The target was the dTTP/UTP pyrophosphatase of Parabacteroides distasonis.

Target sequence: MLENLKKYKIVLASNSPRRRNLLSGLDIDFEVRVISDIDESYPDSIDSMEIPLYIARSKAEAYKPTMADDELLITADTIVWTFDGVMGKPANREEAYAMLHALSDHVHQVITGVCIMTKDKNVGFSVESAVCFAKLGDEEINYYLDKYKPYDKAGGYGIQEWIGYIGVEAINGSFYNVMGLPVQKLYQELKHF

Starting minibinder sequence: SKKEELEARAKELARNGDDEMLEEVKRRAREELPPKEGYRILWKAASRAFMREKLPDIRLKIARYLAENSGSKFYKERFEYFKREIAKRQ

The predicted pose of the binder on its target:
Amino acid sequence: MLENLKKYKIVLASNSPRRRNLLSGLDIDFEVRVISDIDESYPDSIDSMEIPLYIARSKAEAYKPTMADDELLITADTIVWTFDGVMGKPANREEAYAMLHALSDHVHQVITGVCIMTKDKNVGFSVESAVCFAKLGDEEINYYLDKYKPYDKAGGYGIQEWIGYIGVEAINGSFYNVMGLPVQKLYQELKHF
Amino acid sequence: SKKEELEARAKELARNGDDEMLEEVKRRAREELPPKEGYRILWKAASRAFMREKLPDIRLKIARYLAENSGSKFYKERFEYFKREIAKRQ
């Protein structure tokens, strides 16, 4: 599959173990490359839905000097979006608790932007999923935080973990997008690259 | 409490609501609660209707009201998104 990409060395530019595992599910060979000091800021003027793609493109530009002519680079960025604003990764337990409390009994959006780049071509896209949480009790939130320590995840949770089993009532959109990489859309874009 | 009663009514709106019920919930939210809490109750109803793909007219009416009255960037962006999604289905 993906015969059109056999000429490329595929590079995943992400430190996320979840994105590595998700990309590997497409049965492709790739290298993980991570560089430091990437500016992930964005203008206040852009729509919130555009933030993940903007950041994914900024990451791609930062990796561009490291790319060989035969490489295809994949970058991504994921946000959780609520009426209280955009949530990133929690800095500590208190922030994670506040995030989960805010997500409890509400629908939130998970948006991932992806950039695919070679020397000759640059393709970007975004995918949105909606996630509906049941009401989460204080005991459930504290149990999850103490056991799973989800501080590397936007919104303070991983849908594939215990909290998804007991707390997610419904998803509209890709489950894999909520985990951090919209591999179905990515596959389609790679197929037609 | 008034908030809990209105939340229950808004959940009913999301399941079986019509325009009359929508106007009742809007009025009670405006009259009985701080504006921010009222907007959140209406948004909860609209977003849950979206998850079930029910009541697209009600969802759009709620989103329009929130976009026009709340001053919130979040609700304005969601209204534009809902408009686009409904247009795709037409």
């Amino acid at each position: 599959m993906l015969e059109n990409l056999k000429k490329y060395k595929i590079v995943l530019a992400s430190n996320s173990p979840r994105r590595r595992n998700l990309l590997s599910g497409l049965d492709i060979d790739f290298e993980v490359r991570v560089i430091s000091d990437i500016d992930e800021s964005y203008p206040d003027s852009i729509d919130s839905m555009e933030i993940p793609l903007y950041i994914a493109r900024s990451k791609a530009e930062a990796y561009k000097p490291t790319m060989a002519d035969d490489e295809l680079l994949i970058t991504a960025d994921t946000i959780v979006w609520t009426f209280d604003g955009v949530m990133g990764k929690p800095a500590n337990r208190e922030e994670a608790y506040a995030m989960l409390h805010a997500l409890s009994d509400h629908v939130h959006q998970v948006i991932t932007g992806v950039c695919i780049m070679t020397k000759d071509k640059n393709v970007g896209f975004s995918v949105e999923s909606a996630v509906c949480f049941a009401k989460l009790g204080d005991e459930e939130i504290n149990y999850y935080l103490d056991k799973y320590k989800p501080y590397d995840k936007a919104g303070g949770y991983g849908i594939q973990e215990w909290i998804g089993y007991i707390g997610v009532e419904a998803i509209n959109g890709s489950f894999y997008n909520v985990m951090g990489l919209p591999v179905q859309k990515l596959y389609q874009e790679l197929k037609h690259f | 409490s008034k908030k809990e009663e209105l939340e229950a009514r808004a959940k009913e709106l999301a399941r079986n609501g019509d325009d009359e019920m929508l106007e009742e919930v809007k009025r009670r939210a405006r009259e009985e609660l701080p504006p921010k809490e009222g907007y959140r109750i209406l948004w909860k109803a609209a977003s849950r209707a979206f998850m079930r793909e029910k009541l697209p007219d009600i969802r759009l009416k709620i989103a329009r009201y929130l976009a026009e009255n709340s001053g919130s960037k979040f609700y304005k962006e969601r209204f534009e998104y809902f408009k686009r999604e409904i247009a795709k289905r037409q």

All structures, and the effect of every swap, were inferred from computer predictions rather than measured.

## Variant 1

The first variant carried W43Y+K44R+Y81F. In the binder's helix 3, W43 grazed target F83 and V107, while K44 formed a salt bridge with target D105 and leaned on H106. Y81, in helix 5, rested against target M49 and E128.

The predicted change in binding was a large decrease, so the starting design remained the incumbent, the best so far. No reliable pose emerged to show why such conservative swaps fared badly.

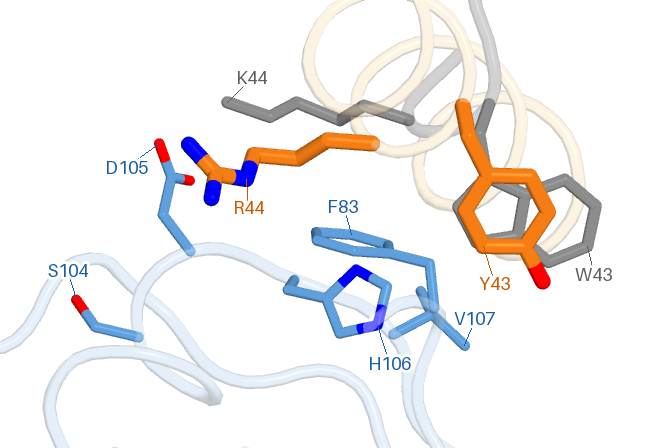
K44R and W43Y near target F83, D105, H106 and V107, with old side chains gray, new ones orange and target residues blue. These views use one predicted model apiece and draw its polar contacts as dashes; the text goes by what most predictions agree on, which may be fewer bonds.

## Variant 2

Next came E77R+Y81F. Binder E77, in helix 5, touched target W81 and hydrogen-bonded to S48, but lay near the like-charged D47. Binder Y81 met target M49 and E128.

Modelled engagement of the target waned sharply, and the placement became uncertain. Any relief of charge repulsion was apparently insufficient in this design.

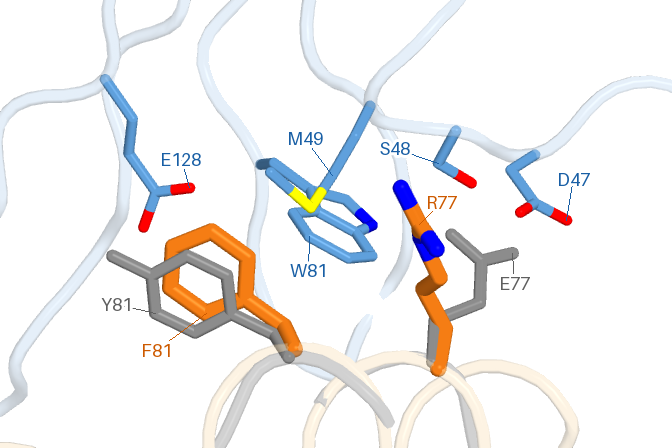
E77R and Y81F, overlaid on the earlier pose, near target D47, S48, M49, W81 and E128.

## Variant 3

W43Y+Y81F altered the binder's light touch on target F83 and V107 and its packing against M49 and E128.

The variant was predicted to bind far worse, with no dependable pose. The loss in variant 1 therefore had not required K44R.

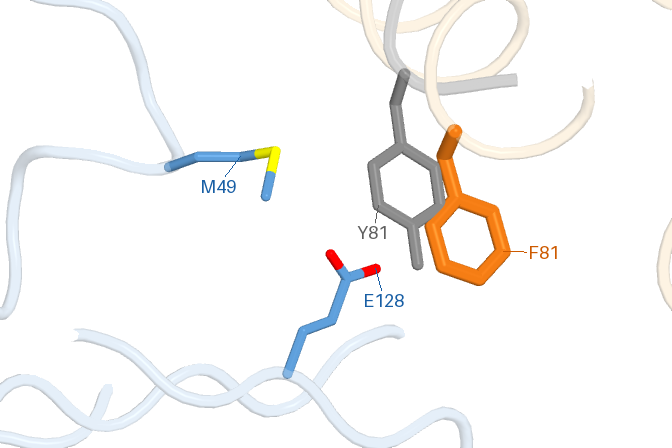
Y81F near target M49 and E128.

## Variant 4

K44D+R48L+R78M replaced basic binder residues. K44 paired with target D105, R48 (helix 3) with D105 and E169, and R78 (helix 5) with E128 while lying against W81 and Q109.

Computed binding strength shrank greatly, and the docking was unresolved. Removing these salt bridges together, while putting an acid near target D105, probably suited this acidic surface poorly.

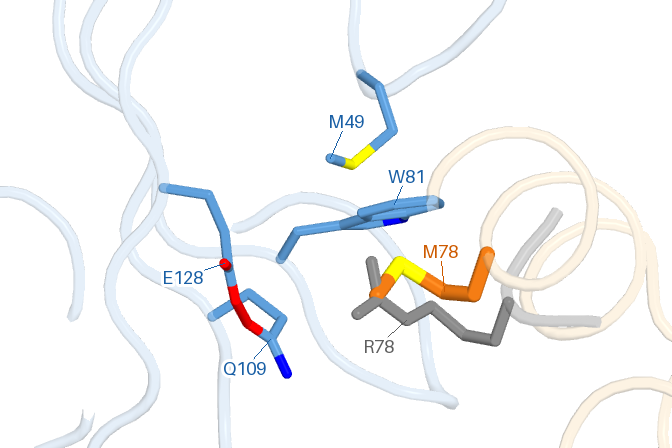
R78M near target M49, W81, Q109 and E128.

## Variant 5

K44Q+S47V+M51K fell within helix 3. Binder K44 paired with target D105, S47 touched V107, and M51 nestled among V107, A130, C132, A170, I171 and N172.

The prediction was a steep drop in binding, without a settled pose. Burying lysine's charge in a largely nonpolar patch was a plausible cause, though the other swaps could have contributed.

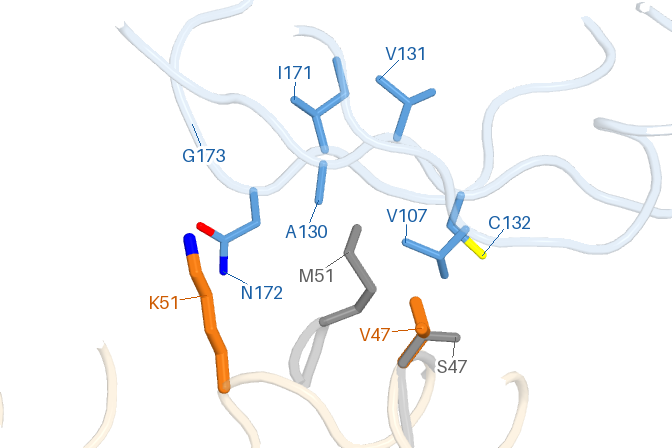
M51K and S47V, overlaid on the earlier pose, near target V107, A130, C132 and I171.

## Variant 6

In R48K+E53I+Y75M, the binder's R48 had bridged target D105 and E169, its loop residue E53 had brushed N172, and Y75 in helix 5 had packed against F83.

Predicted engagement waned, leaving the binder's position unclear. Keeping a positive charge at position 48 was not enough to preserve this variant's interface.

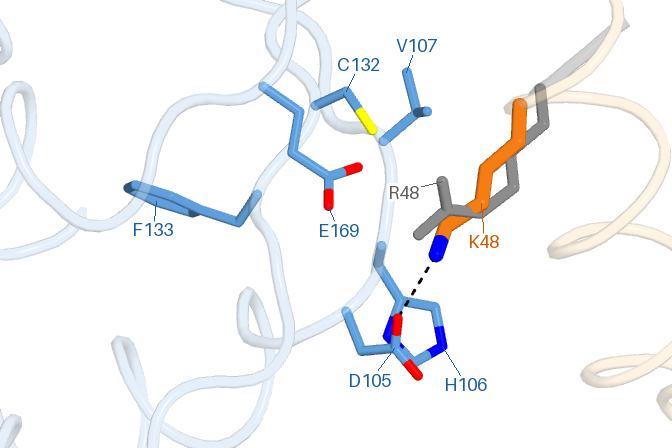
R48K near target D105, H106, V107 and E169.

## Variant 7

E32D+Y81F changed binder E32, a helix 2 residue with no steady target contact, and Y81, which lay against target M49 and E128.

The variant was expected to bind much worse and could not be placed reliably. Every variant containing Y81F had so far lost ground, suggesting that the hydroxyl mattered to the starting design, although that swap was never made alone.

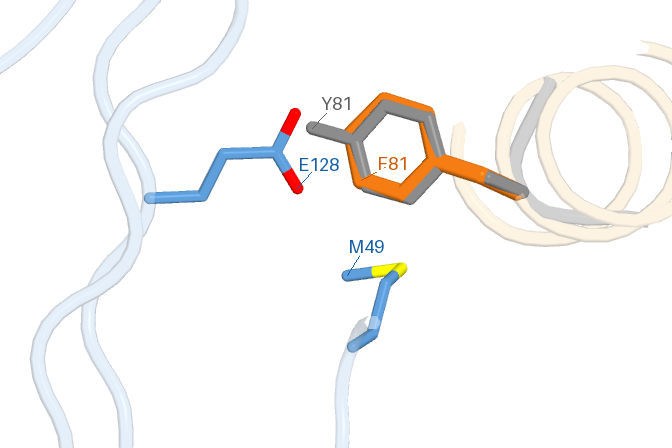
Y81F beside target M49 and E128.

## Variant 8

R48L+F74H replaced the binder arginine paired with target D105 and E169, and the helix 5 phenylalanine lying on target W81, T82 and F83.

Modelled binding strength shrank, and no trustworthy complex formed. The smaller, more polar histidine may have matched the target's aromatic patch less well, but its effect was inseparable from that of R48L.

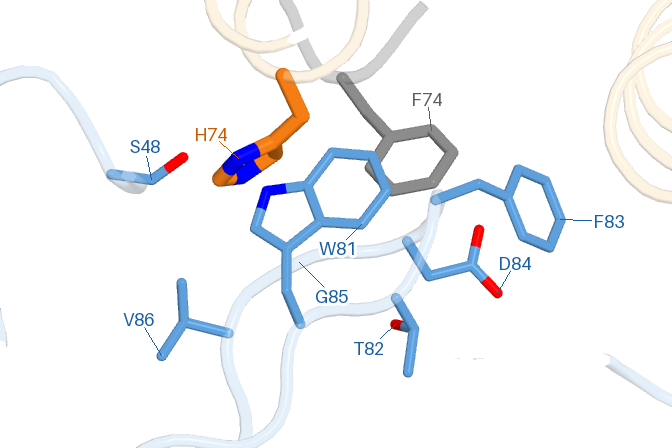
F74H near target W81, T82 and F83.

## Variant 9

Y75E+R78F acted on helix 5, where binder Y75 packed against target F83, and R78 touched W81 and Q109 and paired with E128.

The computed change in binding was a large decrease, with the arrangement left in doubt. The swaps probably mismatched both sites, offering a charge to an aromatic ring and a ring to a charge.

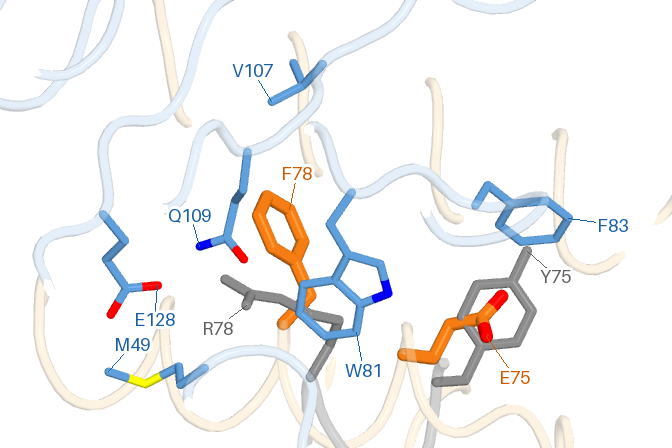
R78F and Y75E near target W81, F83, Q109 and E128.

## Variant 10

F50E+R78E replaced binder F50, which rested on target N172 from helix 3, and R78, the partner of target E128.

Predicted engagement fell away sharply, and no clear pose remained. Glutamate at position 78 would be expected to repel target E128, and losing the ring at position 50 may have added to the cost.

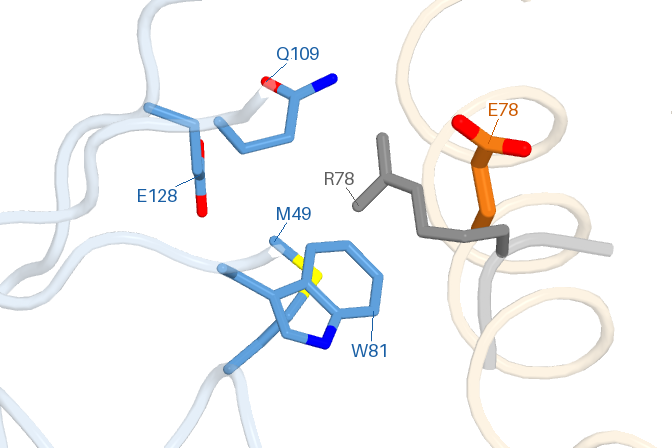
R78E near target W81, Q109 and E128.

## Variant 11

E53D+Y75R shortened the binder loop residue that skimmed target N172 and replaced the tyrosine against target F83.

The variant was predicted to bind far worse, in no well-defined orientation. Methionine, glutamate and arginine at position 75 had now all accompanied losses, hinting that a ring suited target F83 best.

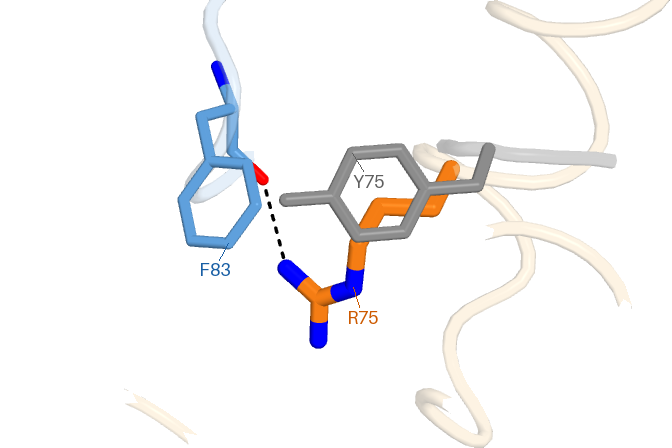
Y75R near target F83.

## Variant 12

E53R+E77L removed acidic binder side chains. E53 had only fleeting contact with target N172, whereas E77 hydrogen-bonded to target S48 and sat close to D47 and W81.

Computed binding strength shrank markedly, and the pose was uncertain. Leucine could neither keep the side-chain hydrogen bond nor pair with target D47, which may have contributed.

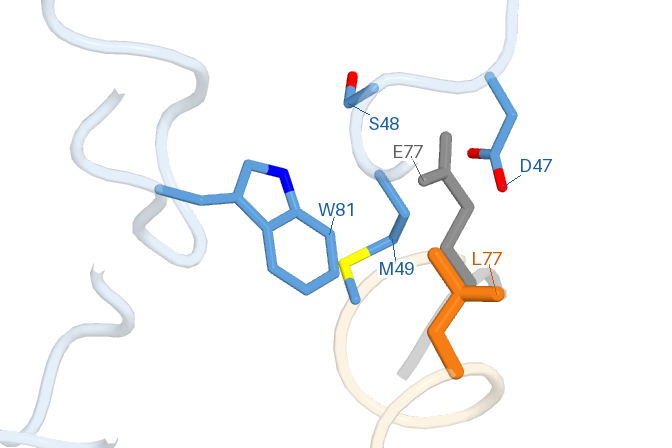
E77L near target D47, S48, M49 and W81.

## Variant 13

R48F+R78Q replaced the binder arginines that formed salt bridges with the target, R48 with D105 and E169, and R78 with E128.

The predicted change in binding was an increase, and this variant became the incumbent. Binder F48 packed against target D105, H106, V107 and C132, while Q78 hydrogen-bonded to target Q109. Elsewhere, binder R52 took over the pairing with target E169, M51 reached V131, and E77 reached M49. The binder lost R40's salt bridge to target D84 and hydrogen bonds to the backbone of target I46 and S48.

A broad ring beside M51 probably extended the binder's nonpolar anchor, although this comparison could not separate the two swaps.

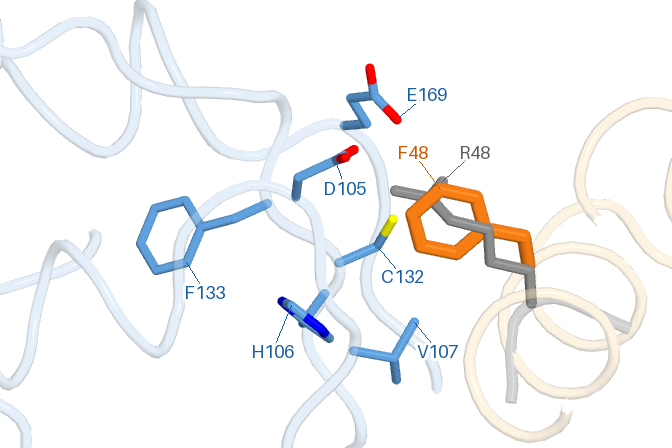
R48F near target D105, H106, V107, C132 and E169.

## Variant 14

K73L+E77P+Y81R altered helix 5 of the new incumbent. Binder K73 grazed target D47 and W81, and E77 lay on M49 and W81, near the like-charged E128. Binder Y81 now touched target Q109, E128 and A130 and hydrogen-bonded to N172.

Modelled engagement waned steeply, with no credible pose. Proline, which lacks a backbone amide hydrogen, may have distorted the helix.

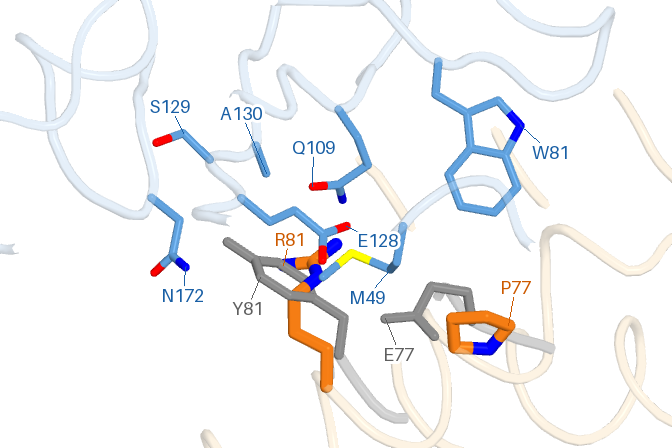
Y81R and E77P, overlaid on the earlier pose, near target M49, W81, E128 and N172.

## Variant 15

K11E+E32D+F48R changed binder K11 (helix 1) and E32, neither in steady contact with the target, and F48, which covered target D105, H106, V107 and C132.

The variant was expected to bind far worse, and its placement was unreliable. Losing the ring's packing was the simplest explanation, though the added acid at position 11 might also have mattered.

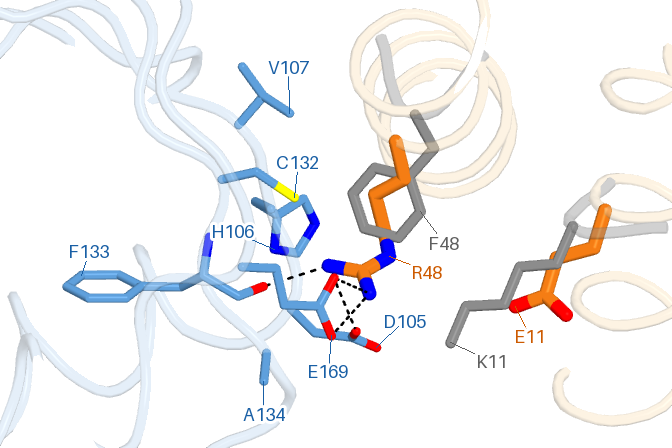
F48R and K11E near target D105, H106, V107 and C132.

## Variant 16

E77R+Q78R+Y81F revisited helix 5. Binder E77 touched target M49 and W81 near E128, Q78 hydrogen-bonded to Q109, and Y81 packed against Q109, E128 and A130 and hydrogen-bonded to N172.

Predicted binding strength grew greatly, making this variant the incumbent, with F48 retained. Binder R77 formed a salt bridge with target D47 while lying on M49 and W81. The restored R78 regained target E128 and W81, whereas F81 only brushed E128. Binder R40 recovered target D84, and K44 gained a hydrogen bond to the backbone of D105. Links from binder R52, R84 and E85 to target E169, E128 and N172, respectively, disappeared.

Matching arginines to the target's acids probably helped. Yet this sequence differed from variant 2 only by R48F, so that swap separated a large predicted loss from a large predicted gain. The helix 5 swaps apparently needed a firmer anchor on helix 3.

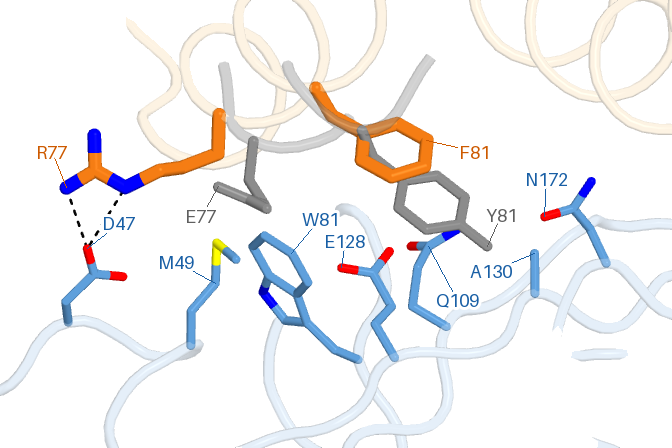
E77R and Y81F near target D47, M49, W81, E128 and N172.

## Variant 17

M51Y+F74L changed binder M51, set among target V107, A130, V131, C132, A170, I171 and N172, and F74, which lay against target W81, T82, F83 and Q109.

The computed change in binding was a large decrease, and no firm pose was found. Tyrosine may have been too bulky where flexible methionine fitted, and leucine may have covered the aromatic patch less fully.

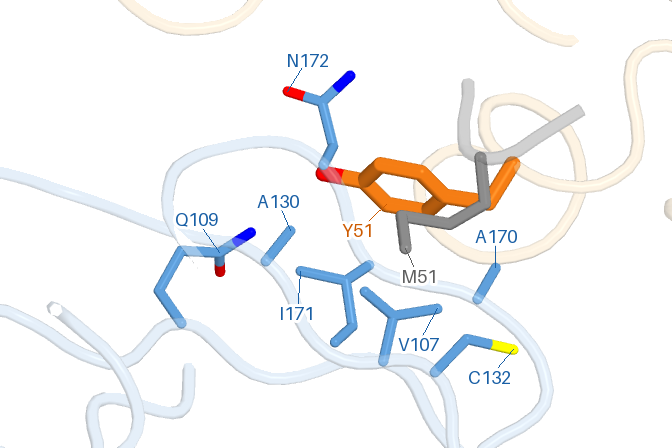
M51Y near target V107, A130, C132 and I171.

## Variant 18

W43L+F74L+Y75R replaced binder rings that all touched target F83, with F74 also reaching W81, T82 and Q109.

Predicted engagement waned severely, and the complex was poorly defined. Dismantling the aromatic cluster was the likely reason, though no single swap could be blamed.

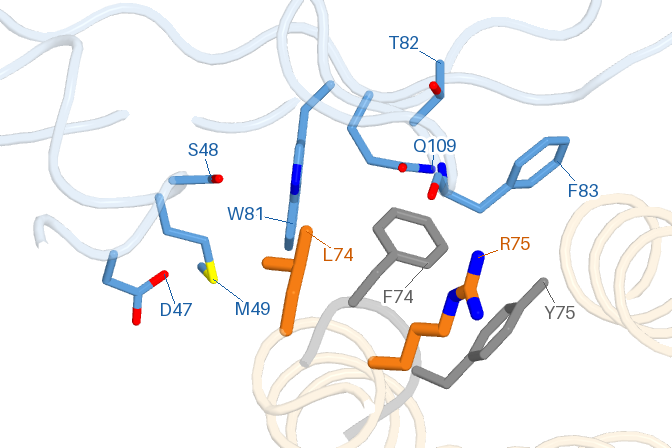
F74L and Y75R, overlaid on the earlier pose, near target W81, T82, F83 and Q109.

## What the predictions favored

The best design was variant 16, which differed from the start by R48F+E77R+Y81F and was predicted, with a confident interface, to bind far better.

Final sequence: SKKEELEARAKELARNGDDEMLEEVKRRAREELPPKEGYRILWKAASFAFMREKLPDIRLKIARYLAENSGSKFYKRRFEFFKREIAKRQ

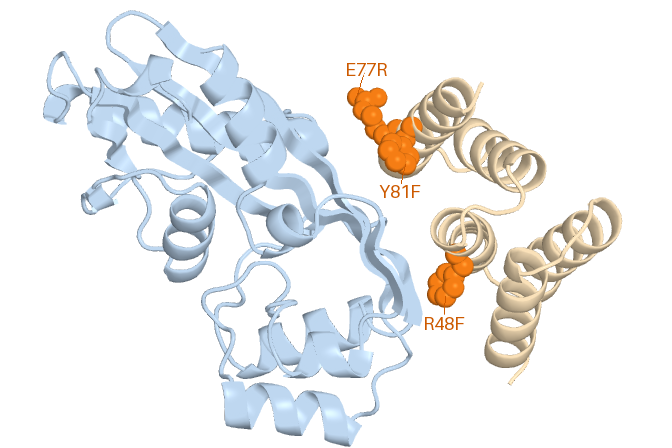
The whole final complex, with the target pale blue, the binder pale orange and side chains differing from the start as orange spheres.

The predictions favored a nonpolar anchor on helix 3, with phenylalanine at binder position 48 against target H106, V107 and C132, and flexible methionine at 51 in the adjoining patch. Binder S47 and F50 flanked it, touching target V107 and N172. Aromatic side chains at binder positions 43, 74 and 75 gathered around target F83.

Around these patches, the models favored positive charges facing the target's acids: binder K11 and K44 with D105, R40 with D84, R77 with D47, and R78 with E128. Binder F81 made little contact, and its benefit was never established.

Designs fared poorly in prediction when they placed acids at binder positions 44 or 78, lysine or tyrosine at 51, or proline in helix 5, or gave up the rings around target F83. Because swaps always came in groups, these cautions applied to combinations. The clearest single preference was for phenylalanine over arginine at position 48, without which E77R+Y81F was predicted to weaken binding.